# Fitting a nanobody to the helices of a HepT-like protein

A helical surface that mixes greasy and polar side chains poses a double problem. A binder must cover the nonpolar groups closely while leaving hydrogen-bond partners for any polar groups it buries. Our target, a HepT-like domain-containing protein from Microcystis, offers such a surface, with leucines, isoleucines and a phenylalanine beside glutamine and asparagines.

Every structure and binding outcome here comes from prediction, and none has been measured.

Target sequence: MTNLSIQDRINQELNKIFQALQQLEIFLRELSHQSNVMYQNALINSIALNLHGVYTGIERIFEAIAKKIDQRFPTGDKWHRDLLEQMSVDIPRVRKAVITEETRLILDELRRFRQIED

Starting nanobody: EVQLQASGGGLVQAGGSLRLSCAASGRTVSTLNMAWFRQAPGKEREFVTAITWFFGVTSYTDSVKGRFTISRDNAKNTVYLEMNSLKPEDTAVYYCATYKDRSLNFQLNAGDYDYWGQGTQVTVSS

This is the structural model for those sequences.
Amino acid sequence: MTNLSIQDRINQELNKIFQALQQLEIFLRELSHQSNVMYQNALINSIALNLHGVYTGIERIFEAIAKKIDQRFPTGDKWHRDLLEQMSVDIPRVRKAVITEETRLILDELRRFRQIED
Amino acid sequence: EVQLQASGGGLVQAGGSLRLSCAASGRTVSTLNMAWFRQAPGKEREFVTAITWFFGVTSYTDSVKGRFTISRDNAKNTVYLEMNSLKPEDTAVYYCATYKDRSLNFQLNAGDYDYWGQGTQVTVSS
Repeated sequence: MTNLSIQDRINQELNKIFQALQQLEIFLRELSHQSNVMYQNALINSIALNLHGVYTGIERIFEAIAKKIDQRFPTGDKWHRDLLEQMSVDIPRVRKAVITEETRLILDELRRFRQIED
Repeated sequence: EVQLQASGGGLVQAGGSLRLSCAASGRTVSTLNMAWFRQAPGKEREFVTAITWFFGVTSYTDSVKGRFTISRDNAKNTVYLEMNSLKPEDTAVYYCATYKDRSLNFQLNAGDYDYWGQGTQVTVSS
């Protein structure tokens, strides 16, 4: 018996994302009060690491949706960007858009920050 | 490439204020780590302050904390240095600088900077 439902997979990734967001809030608050450059650099690096983790978690959720629900996964060099576009559109008789266009644009900026892909 | 133009220096009485400007061209300041350095007669260039492209984080050398403020205006593609409560010890030629790499972190050594503006003289009389 397997219990790796798409719902279980999504919930696991959401928990990881939530933990990374909590860390981001802590580090951003600490950064706003810190004046020592060595600690500032350490906090900046920790923030960047957690932002990459948030984006990675979101992308894994979108991969699960694309594979298990849409049964279509983008291929080619720009698949990361294409996956975001796929999540932003309705698929008739399958599902409504997962994210708004506004959210897609924000995630595209985070994707570009994490990697240099165009 | 990046070109930098520093301006706004002058003569001011101790306790006074000045605002320096560093206009950038070639790249937008929102993508640059920008710093101010200063050089007093007979001394090496020393780090004063910087602002990172990542989140606009600022850092200051101890001797200017609370008196100097670095900021950036993306619309004018310019970085500013507001200098308040000026002291004779602040007398120096001030330079703005940046580097090509998109490092997330502050760089404190002048040798890490690739592009420099011309200096602008700040003189604080006692």

Numbering runs sequentially along each chain, without an antibody numbering scheme. Mutations are always in the nanobody, which meets the target through its CDR2 and CDR3 loops. Each mutant is built from, and compared with, the current lead, initially the starting design.

## F55Y

In CDR2, F55 rests against target I47 and L51. Adding a hydroxyl sends computed binding down. Y55 contacts target L28 instead, and although R102 reaches target I116, F54 loses target A48 and N105 loses its hydrogen bonds to target N41. The hydroxyl probably suits this greasy patch poorly.

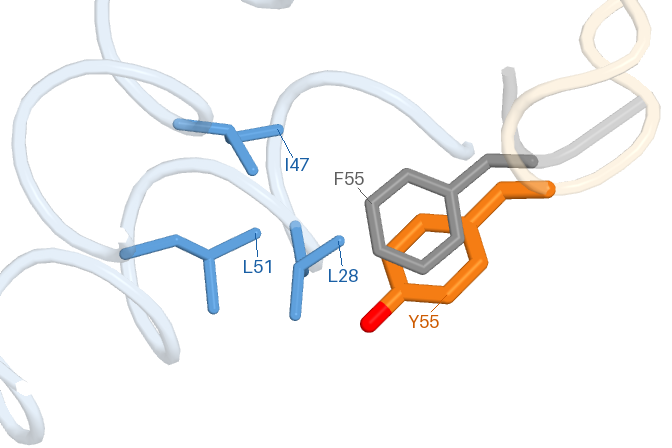
F55Y beside target L28, I47 and L51, with the old side chain gray, the new one orange and target residues blue. Throughout, dashed lines are the polar contacts of just the one model drawn; the text goes by what most predictions agree on, which may be fewer bonds.

## W53L, T58R and F106L

W53 touches target F113, and the backbone of T58 hydrogen-bonds to target Q40. In CDR3, F106 covers target V37, Q40, N41 and I44, with a backbone hydrogen bond to N41.

Computed binding falls sharply, and no reliable complex emerges. Shrinking both aromatics may remove too much packing, but the three effects cannot be separated.

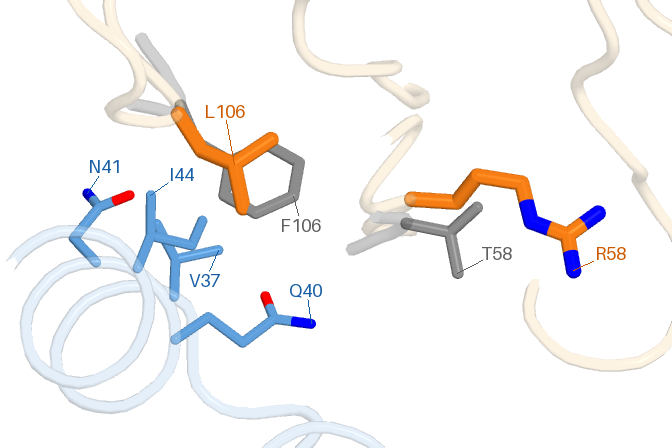
F106L and T58R with target V37, Q40, N41 and I44.

## S59D

S59, in CDR2, hydrogen-bonds to target Q40. With aspartate there, computed binding drops steeply and the nanobody's placement becomes uncertain. Serine can both donate and accept a hydrogen bond, whereas a carboxylate only accepts and is costly to bury, which may explain the loss.

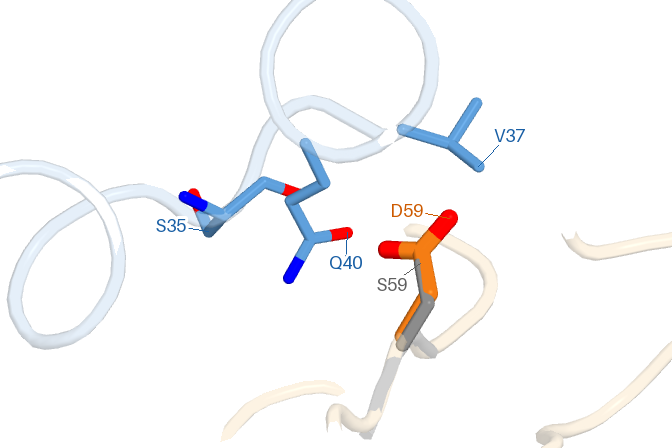
S59D overlaid on the earlier pose, near target S35, V37 and Q40.

## F106W

This mutation enlarges the ring lying across target V37, Q40, N41 and I44. Computed binding goes far down, with no convincing docked structure. The indole is plausibly too bulky for the space phenylalanine fills.

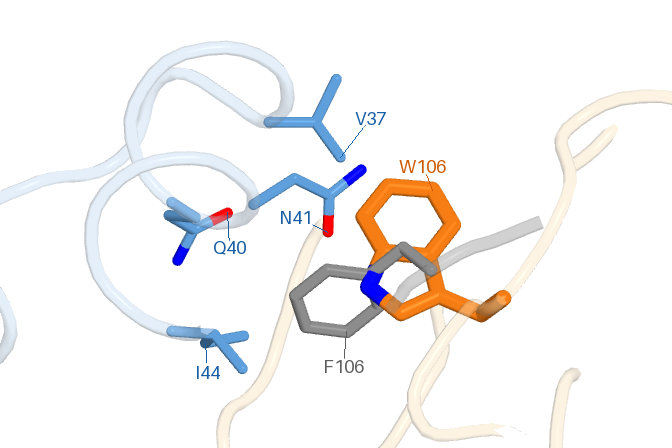
F106W overlaid on the earlier pose, with target V37, Q40, N41 and I44.

## F54Y

F54, in CDR2, nestles among target I44, I47, A48, L51 and F113. Tyrosine leaves computed binding about level, and the lead stays. Y54 retains only F113, which W53 no longer touches, while L104 gains target E117. The contacts do not explain why so much lost packing costs so little.

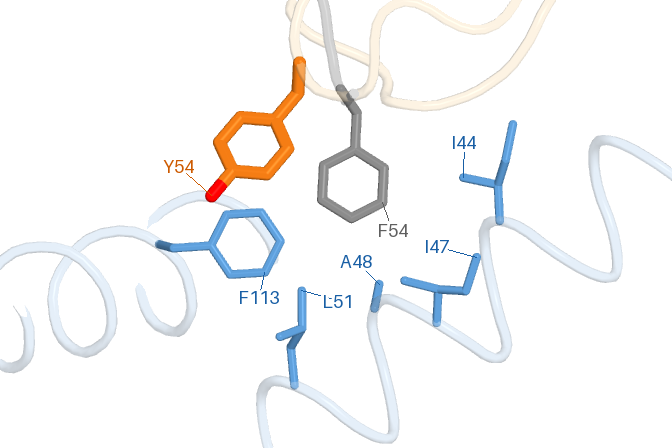
F54Y among target I44, I47, A48, L51 and F113.

## F54Y, S59K and F106S

These mutations alter the ring in the target's nonpolar patch, the hydroxyl bonded to target Q40, and the ring over target V37 and I44. The result is a large fall in computed binding, without a dependable pose. Since F54Y alone is tolerated, suspicion falls on S59K, F106S or both.

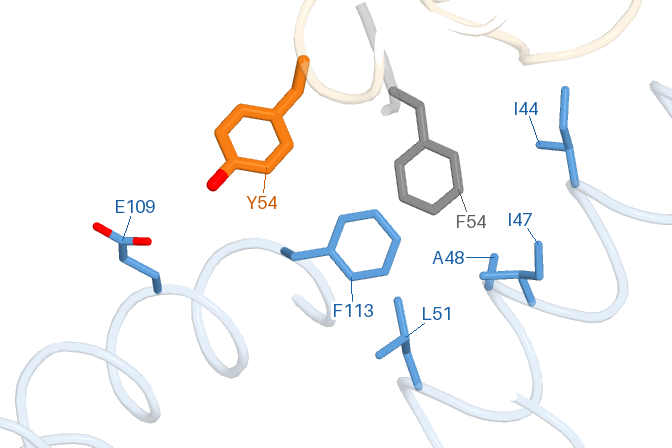
F54Y overlaid on the earlier pose, with target I44, I47, A48, L51 and F113.

## L104I, N105Y and F106Y

In CDR3, L104 grazes target I44, A48 and F113. N105 lies against target N41 and hydrogen-bonds to it and to N45, while F106 spans target V37, Q40, N41 and I44.

Down goes computed binding, by a wide margin, and the docking is unresolved. Adjacent tyrosines may crowd the helix, though no mutation can be singled out.

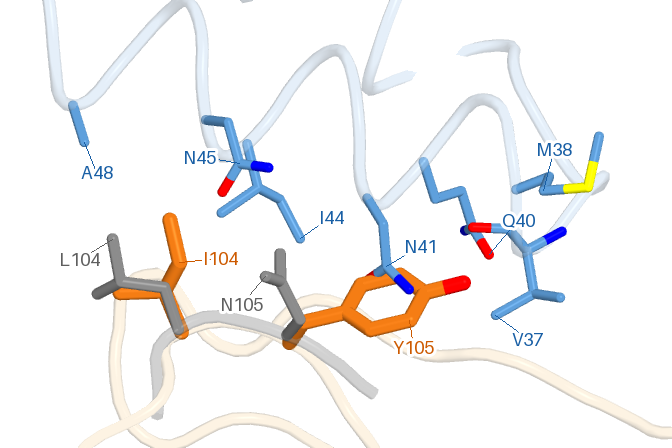
N105Y and L104I overlaid on the earlier pose, near target N41, I44, N45 and A48.

## V57A, L104I and N105T

V57, in CDR2, contacts target L31 and I44. L104 only skims the target, and N105 hydrogen-bonds to target N41 and N45. Computed binding goes up, and all three mutations enter the current lead.

A57 now just brushes L31 and I44, I104 settles against I44, and T105 touches N41 without the former hydrogen bonds. F55 trades target L51 for L28 and L31, and framework K65 reaches target S35. Better packing may outweigh the lost polar bonds, but the credit belongs to the set.

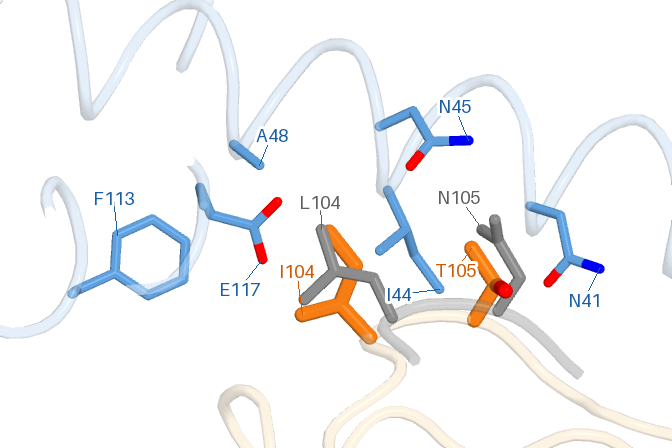
N105T and L104I near target N41, I44, N45 and A48.

## F54I, I104V and F106P

All three original residues contact target I44, with F54 also filling the patch around target L51 and F106 bonding to target N41. Computed binding plunges, and no trustworthy arrangement is found. Each replacement is smaller, and proline also lacks a backbone NH, so several causes are possible.

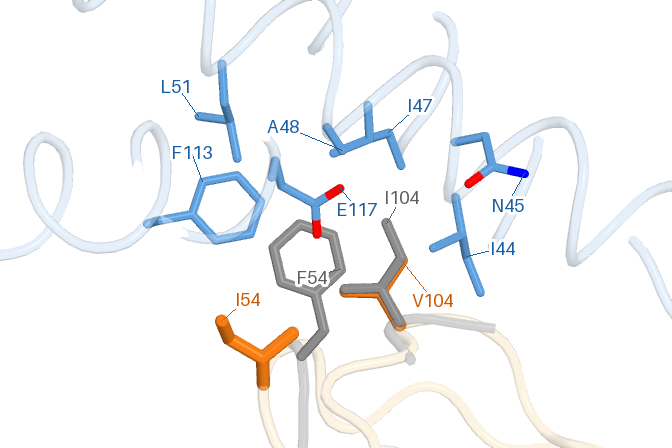
F54I and I104V overlaid on the earlier pose, with target I44, I47, A48, L51 and F113.

## D112E

D112, in CDR3, has no lasting contact with the target. Computed binding holds roughly steady, so the mutation is not kept. E112 makes no stable contact either, and lengthening an acid away from the interface probably changes little.

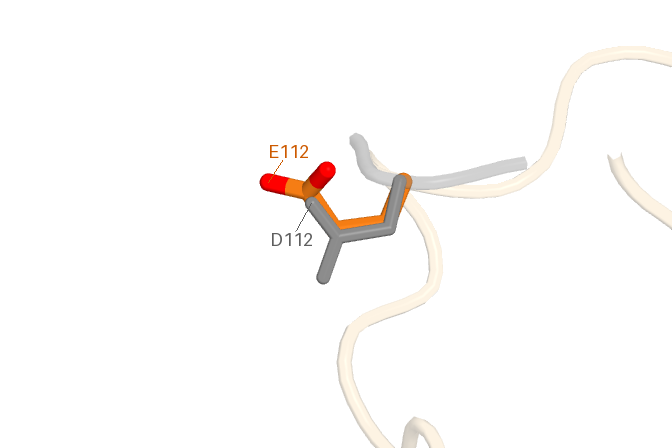
D112E, with no target residue near enough to be drawn.

## R102F, I104L and F106N

In the current lead's CDR3, R102 touches target I116, I104 touches target I44, and F106 covers the stretch from target V37 to I44. This mutant takes computed binding far down and yields no credible complex. Replacing the ring with a small amide is a likely contributor, though it is not tested alone.

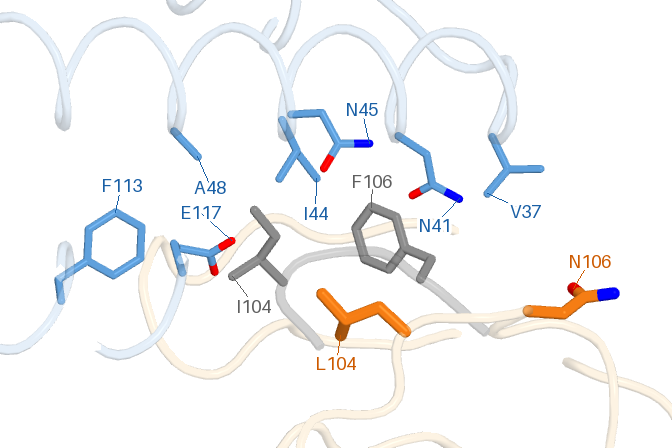
F106N and I104L overlaid on the earlier pose, near target V37, N41, I44 and A48.

## T52L

T52, in CDR2, makes no consistent target contact. Leucine brings computed binding up and joins the current lead. L52 lightly touches target I44, while the T58 backbone bond to target Q40 disappears. Extra nonpolar cover or a better-shaped loop might help, but the contacts hardly account for the gain.

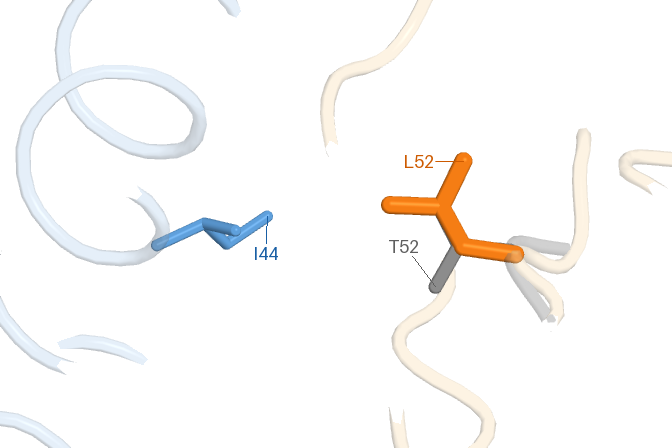
T52L beside target I44.

## F55G, I104L and F106Y

F55 now lies against target L28, L31 and I47. I104 meets target I44, as does F106, which also covers V37, Q40 and N41. A steep decline in computed binding follows, leaving the pose undetermined. Glycine removes a whole side chain and may loosen CDR2, but its effect is mixed with the others.

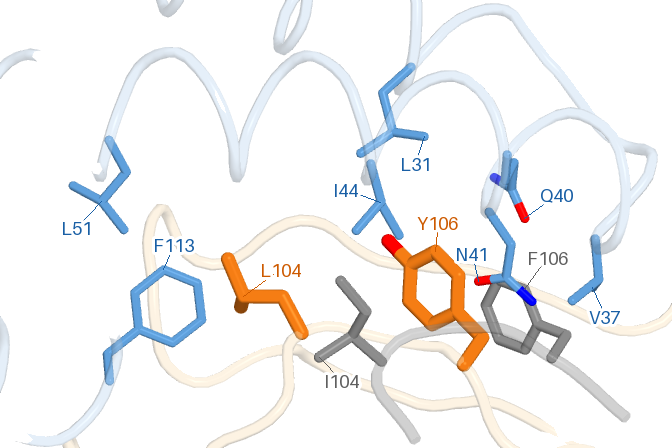
F106Y and I104L with target V37, Q40, N41 and I44.

## F55L

Here only the ring against target L28, L31 and I47 is replaced. Computed binding rises, and this mutant becomes the current lead. L55 keeps L28 and I47, and the T58 backbone bond to target Q40 returns. Given the earlier tyrosine result, the patch seems to suit a compact, wholly nonpolar side chain.

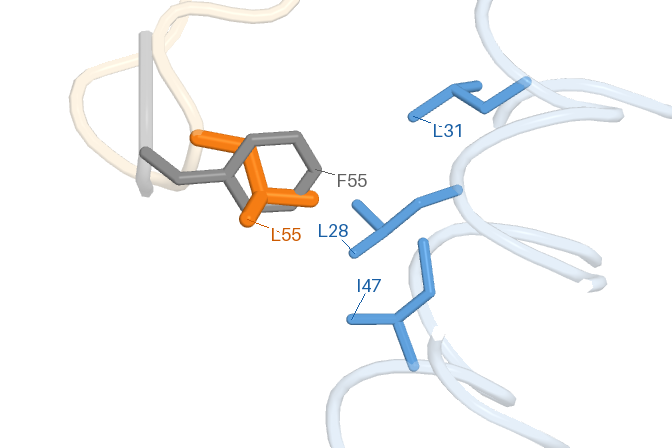
F55L with target L28, L31 and I47.

## F106Y

This adds a hydroxyl to the ring over target V37, Q40, N41 and I44. Computed binding goes down, so F106 stays. Y106 preserves those contacts and the backbone bond to N41, but T58 loses its bond to Q40. As with tryptophan, added bulk may disturb a close fit.

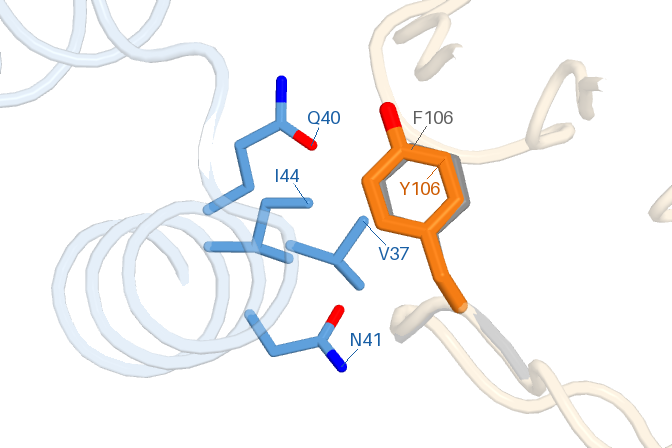
F106Y with target V37, Q40, N41 and I44.

## The resulting design

The best design carries T52L, F55L, V57A, L104I and N105T. Its computed binding is far above that of the start, and its interface is predicted with confidence.

Final nanobody: EVQLQASGGGLVQAGGSLRLSCAASGRTVSTLNMAWFRQAPGKEREFVTAILWFLGATSYTDSVKGRFTISRDNAKNTVYLEMNSLKPEDTAVYYCATYKDRSITFQLNAGDYDYWGQGTQVTVSS

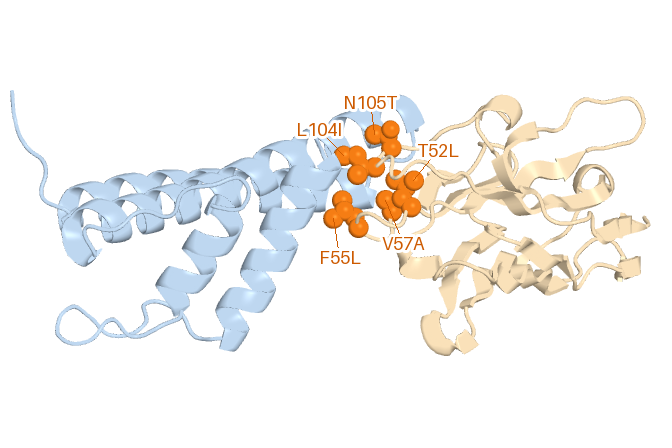
The whole final complex, with the target pale blue, the nanobody pale orange and side chains that differ from the start as orange spheres.

## What this target wants

The predictions favor nonpolar cover around target I44. Nanobody F54 fills the patch formed by I44, I47, A48, L51 and F113, although tyrosine is tolerated there. W53 adds cover on target F113, I104 on I44, and L108 on V37. Leucine is preferred at nanobody position 55, against target L28 and I47, and at 52, for less clear reasons.

Nanobody position 106 appears to need phenylalanine. Every mutant that changes it lowers computed binding, including tryptophan and tyrosine tested alone.

The modelled polar anchors are S59 and the T58 backbone to target Q40, the F106 backbone to target N41, and K65 to the backbone of target S35. Threonine serves at nanobody position 105, at least alongside A57 and I104, without asparagine's hydrogen bonds.

The predictions therefore favor keeping a small, neutral hydroxyl at 59, and avoiding aspartate there, tyrosine at 55 and any larger ring at 106.